Interviewer: What is the target?

Designer: A thioesterase-like superfamily protein from Neisseria musculi, or possibly one domain of it.

Interviewer: And the site?

Designer: A helix and neighbouring strands, met by a helix and strand of an 83-residue minibinder. Nothing here has been made or assayed; structures and binding effects alike are predictions.

Interviewer: The target sequence is: MTRIPIRNYHLDGYGHVNNARYLEFFEEARWNFFGQHRLLPLPEGIILVVARIDIRYLSAAREGQTLAVDTRVRAASERRVMLEQTARCAENGRAAAQAAVTLASVCAESGAAADLPFEFAALLSRQLYRQPAAQACADNKTI

The starting binder is: RRRRLARLKLIAKVRREGDRLVVRVFAEDDEGLTWALGQASFPASDLARLEPAIIDTYRAFAEENPEFANPTGLTVEIDADLN

A model of the two together, with the target as the first chain:
Amino acid sequence: MTRIPIRNYHLDGYGHVNNARYLEFFEEARWNFFGQHRLLPLPEGIILVVARIDIRYLSAAREGQTLAVDTRVRAASERRVMLEQTARCAENGRAAAQAAVTLASVCAESGAAADLPFEFAALLSRQLYRQPAAQACADNKTI
Amino acid sequence: RRRRLARLKLIAKVRREGDRLVVRVFAEDDEGLTWALGQASFPASDLARLEPAIIDTYRAFAEENPEFANPTGLTVEIDADLN
């Protein structure tokens, strides 16, 4: 979970969070997710690069609100990691934006497609979001 | 409202130029019209700069062109010259 307080410089001329800012929020949240789950440093000689991001903008966020960005692994293979990221307003629980992110595994020196080592793929598989949710809000410190 | 419902696709074309990567960012709307948004260059050894370079290019373009700032959906696609 990455929490981002909305400030005036995040806003467009209509007082809503600029759509480009969500790309920045999601990038920061991915770095935080990897760090918090001990997925950094990446395996030697391997990098993950964005191949694709699909964002849906669902509701406006305004100054004074806080976005809580959740990151979950949807799929992991030897060549790709697929993430789902949702930015929610902490104050009202509404989703402001949701992203599907595809990361490609590449050789750091050549940029060519490269397999993830099995042990790293296994770590990612432990983060799969398909497990049933825990009791609603019982273990959530952000409530 | 309806003008803000347009989908926007960003296409980042990346090529290696010696020891640097050159990233050219284009936008395509839901009617197929395309714009060149800008270009960035950074060391090929620093691929972590790729996503920020695309984001910064889009943000700068959207600041000057407000109709691109608020689509209902955004796709970012990196056209793979990294392979």

How does p.Ile55Met fare?

Designer: It ranks far worse. Binder Ile55 rests against target Leu23 and Glu24, whereas the methionine variant has no reliable pose. Isoleucine's compact, branched shape may matter.

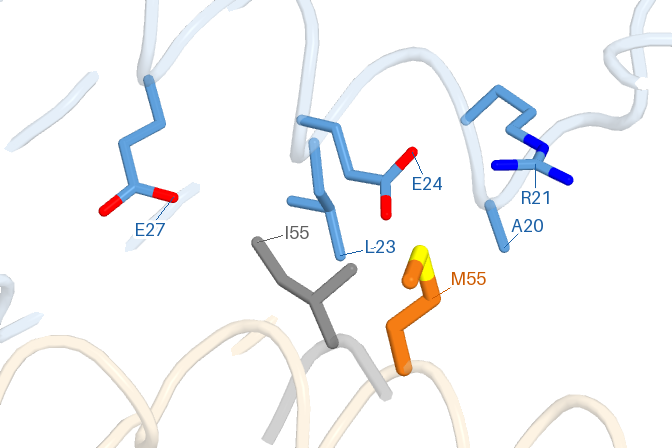
Binder p.Ile55Met near target Leu23 and Glu24, with the old side chain gray, the new orange and target residues blue. Here and below, any dashes link polar atoms that lie close in one sampled model; a bond that most other predictions lack is treated as absent in the text.

Interviewer: What about p.Asn70Asp?

Designer: A predicted loss. Binder Asn70 only grazes target Asn19, yet with aspartate the placement becomes uncertain. That faint contact offers little explanation.

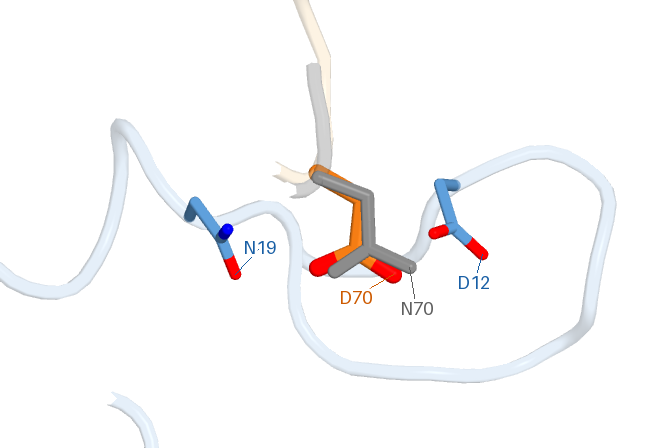
Binder p.Asn70Asp, overlaid on the parent pose, near target Asp12 and Asn19.

Interviewer: And p.Leu74Phe+p.Ile78Asn?

Designer: Together they are predicted to be very damaging. Binder Leu74 nestles against target Leu23, Ile55 and Tyr57, and binder Ile78 against target Val50 and Ala51. No dependable pose remains; added bulk or lost hydrophobicity could be responsible.

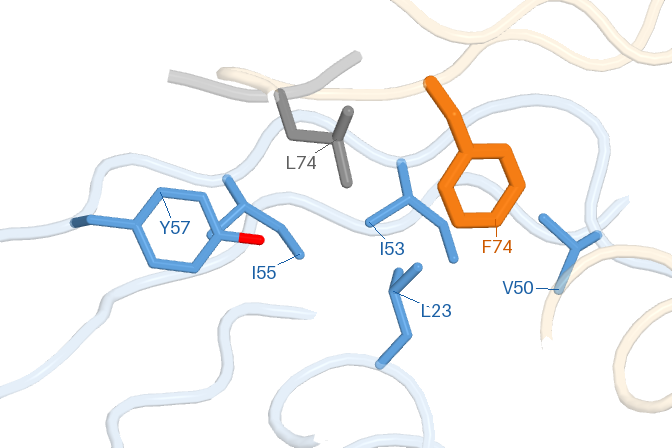
Binder p.Leu74Phe, overlaid on the parent pose, among target Leu23, Ile55 and Tyr57.

Interviewer: What does p.Glu77Thr do?

Designer: It ranks higher and becomes the parent sequence. Threonine gives up a salt bridge to target Arg52, merely brushing that residue and Ala51. Binder Leu47 gains target Ala108, while binder Val76 loses target Leu23. Threonine's preference for strands may outweigh the lost charge pair.

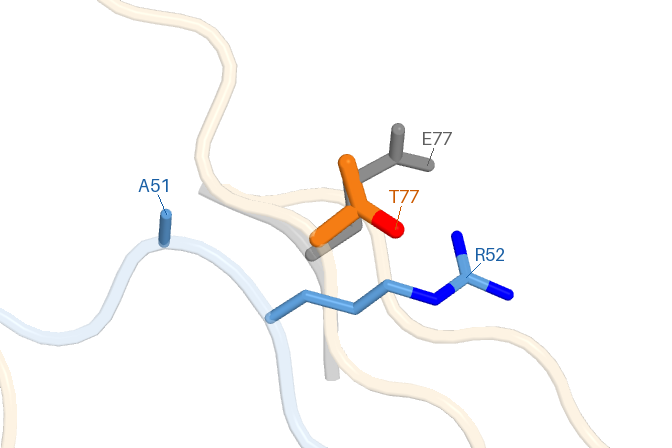
Binder p.Glu77Thr beside target Ala51 and Arg52.

Interviewer: How about p.Leu47Asp?

Designer: A large predicted loss. Binder Leu47 lies against target Ile47 and Ala108, and aspartate leaves the complex unresolved. This nonpolar patch probably suits a charge poorly.

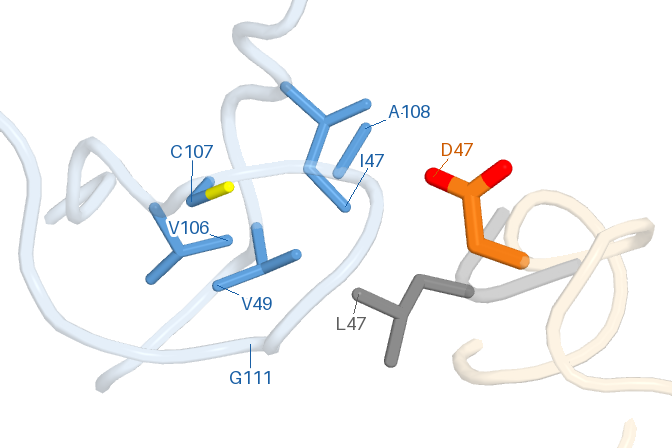
Binder p.Leu47Asp near target Ile47 and Ala108.

Interviewer: And p.Asp56Asn+p.Ile78Phe?

Designer: That pair ranks much lower, with no trustworthy pose. Asparagine should relieve repulsion between binder Asp56 and target Glu24, but phenylalanine may crowd target Val50 and Ala51, where isoleucine fits. Their effects cannot be separated.

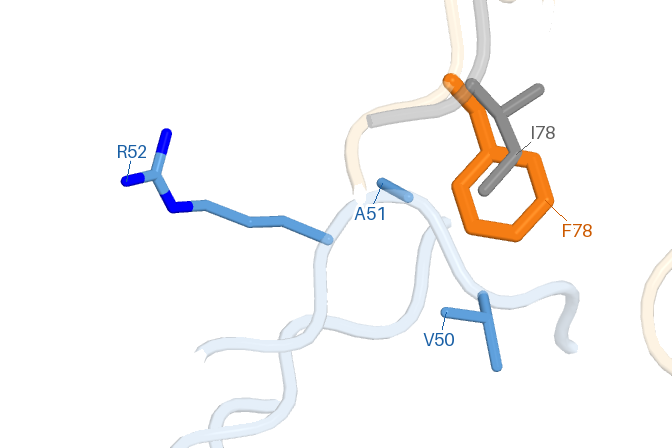
Binder p.Ile78Phe beside target Val50, Ala51 and Arg52.

Interviewer: What happens with p.Ile55Leu?

Designer: It ranks far worse. The fit against target Leu23 and Glu24 gives way to an uncertain placement. Leucine has isoleucine's size but branches farther from the backbone, suggesting that hydrophobicity alone is insufficient.

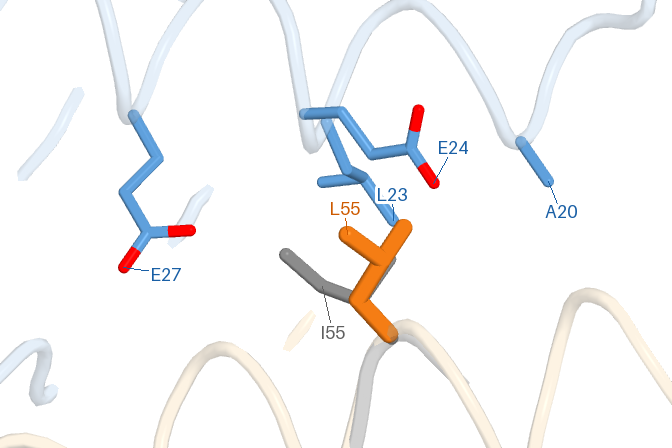
Binder p.Ile55Leu facing target Leu23 and Glu24.

Interviewer: And p.Leu74Glu?

Designer: It is predicted to be severely damaging, and no convincing pose emerges. Binder Leu74 fills a hydrophobic spot and pairs its backbone with target Ile55. Burying a carboxylate there is probably costly.

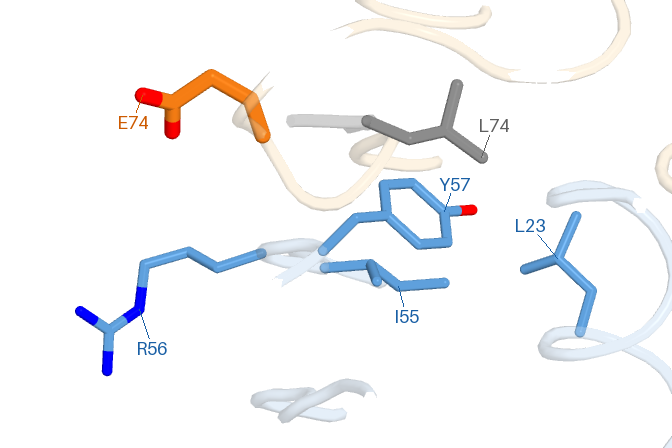
Binder p.Leu74Glu, overlaid on the parent pose, near target Leu23, Ile55 and Tyr57.

Interviewer: Where does p.Arg59Gln land?

Designer: It is predicted to be tolerated, ranking about level, so the parent sequence stays. Binder Arg59 forms a salt bridge with target Glu24 but sits near the similarly charged Arg21. Glutamine instead hydrogen-bonds to target Ala20's backbone, perhaps an even trade.

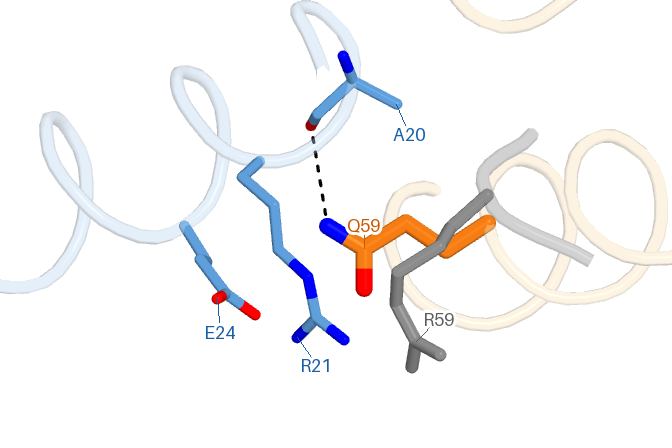
Binder p.Arg59Gln near target Ala20, Arg21 and Glu24.

Interviewer: What of p.Pro71Ala+p.Ala80Val?

Designer: A predicted gain, and both are carried forward. Binder Ala71 keeps proline's backbone hydrogen bond to target Asn19, and binder Ala69 adds bonds to that residue. Binder Val80 skims target Gly111, where alanine had no steady contact. Removing proline may let the loop settle, though either replacement could contribute.

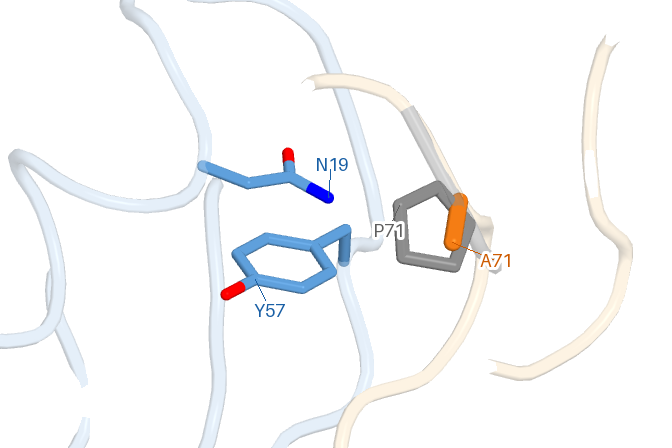
Binder p.Pro71Ala near target Asn19 and Tyr57.

Interviewer: And p.Ala44Asn+p.Glu51His?

Designer: This variant ranks far lower. Binder Asn44 loses alanine's light touch on target Ala108 and Glu109. Binder His51 still meets target Glu27 and Val50, but the salt bridge to Arg30 becomes a hydrogen bond. Binder Tyr58, Arg59 and Ala69 also lose contacts. The missing charge pair is a plausible, unisolated cause.

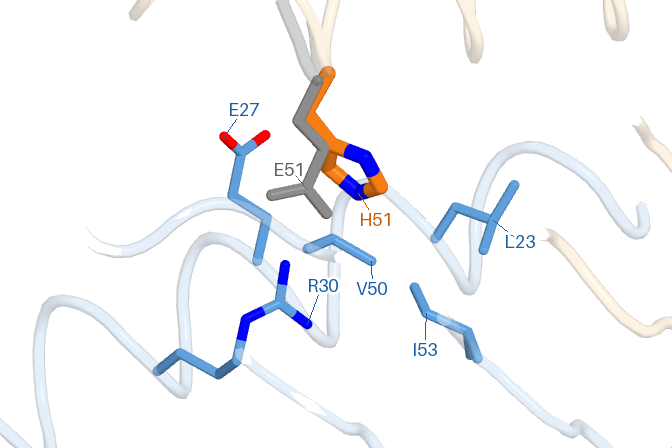
Binder p.Glu51His among target Glu27, Arg30 and Val50.

Interviewer: How does p.Leu47Tyr+p.Tyr58Asp compare?

Designer: Much worse in rank, without a credible pose. Tyrosine may be too bulky against target Ile47 and Ala108, while aspartate removes the binder ring covering target Ala20 and Leu23.

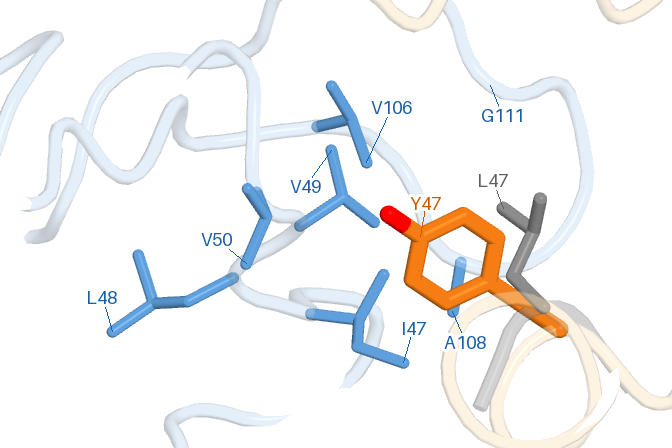
Binder p.Leu47Tyr, overlaid on the parent pose, near target Ile47 and Ala108.

Interviewer: And p.Glu51Lys+p.Ile55Ala?

Designer: A heavy predicted loss. The binder adopts a different pose, where neither position holds a steady contact. Lysine reverses the charge that paired with target Arg30, and alanine removes bulk against target Leu23; either might dislodge the helix.

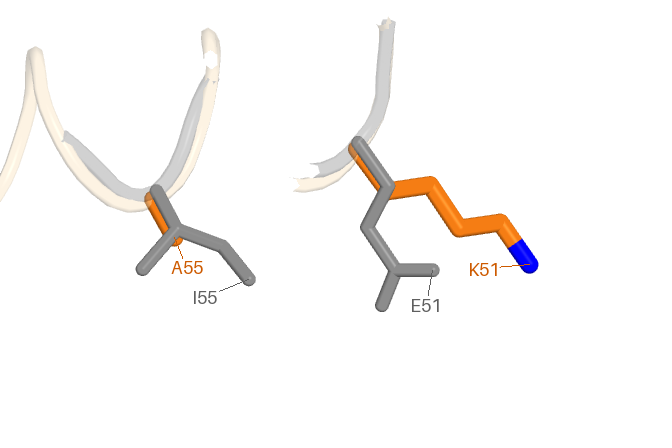
Binder p.Glu51Lys+p.Ile55Ala, with the old binder overlaid on the new pose and no target residue close enough to draw.

Interviewer: What about p.Gly73Asn?

Designer: It is predicted to be advantageous and joins the parent sequence. Like glycine, asparagine lightly touches target Ile55 and Tyr57, and it also reaches Arg56. Binder Tyr58 gains target Asn19, while binder Ala69 loses a bond to it. These small shifts don't clearly explain the gain.

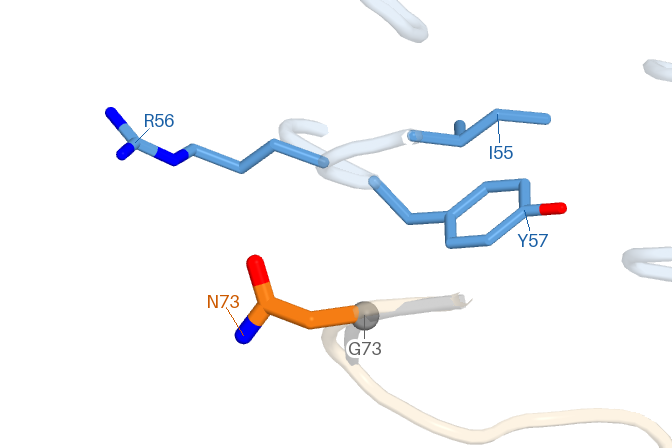
Binder p.Gly73Asn beside target Ile55, Arg56 and Tyr57.

Interviewer: And p.Arg1Ile+p.Ile78Tyr?

Designer: They rank far worse, leaving the placement in doubt. Binder Arg1 hardly reaches target Tyr14, whereas binder Ile78 sits on target Val50 and pairs with Ala51's backbone. That makes tyrosine the likelier cause, although position 78 never changes alone.

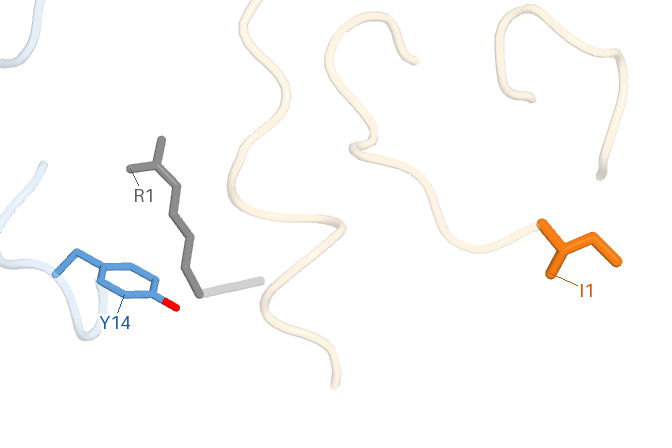
Binder p.Arg1Ile, overlaid on the parent pose, near target Tyr14.

Interviewer: What does p.Ile54Val+p.Val80Leu give?

Designer: A higher rank, and both are kept. Binder position 54 has no steady target contact before or after. Binder Leu80 reaches target Val106, where valine only skimmed Gly111. The longer hydrophobic side chain plausibly helps, but its share isn't isolated.

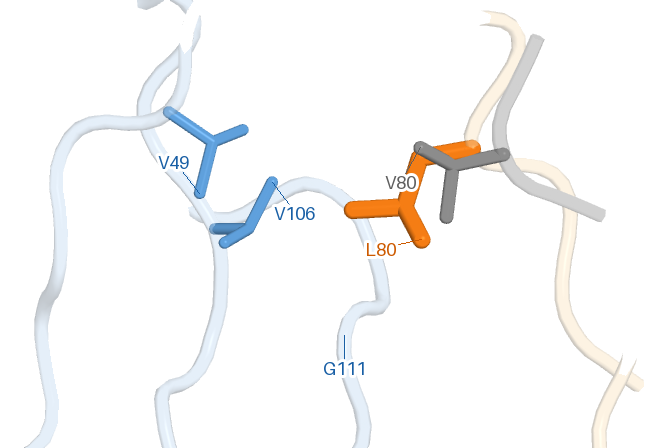
Binder p.Val80Leu near target Val49, Val106 and Gly111.

Interviewer: Which design is best overall?

Designer: That one, which ranks far above the start and has a confidently predicted interface. It carries p.Ile54Val+p.Pro71Ala+p.Gly73Asn+p.Glu77Thr+p.Ala80Leu.

Its sequence is: RRRRLARLKLIAKVRREGDRLVVRVFAEDDEGLTWALGQASFPASDLARLEPAVIDTYRAFAEENPEFANATNLTVTIDLDLN

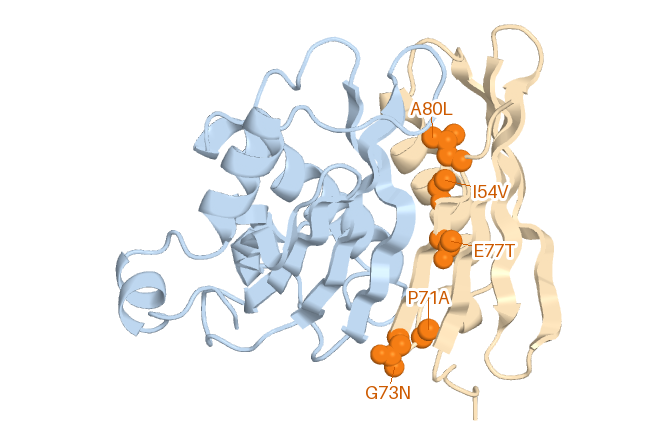
The final complex, with the target pale blue, the binder pale orange and side chains differing from the start as orange spheres.

Interviewer: So what does this target want from a binder?

Designer: The predictions favor a strand whose backbone pairs with target Ala51, Ile53, Ile55 and Tyr57, presenting the binder's aliphatic Leu74, Val76 and Ile78. Threonine suits binder position 77 and asparagine 73, and the best design adds Leu80 against target Val106 and a loop bonded to target Asn19.

On the binder helix, they favor Leu47 against target Ile47, specifically isoleucine at 55 against target Leu23, Tyr58 over target Ala20, and Glu51 paired with target Arg30. Binder position 59 accepts arginine or glutamine.

They disfavor acidic side chains at binder positions 47, 70 and 74, and even conservative replacements at 55. Aromatics at 47, 74 or 78, and giving up Glu51 or Tyr58, also look risky, though that evidence comes only from paired replacements.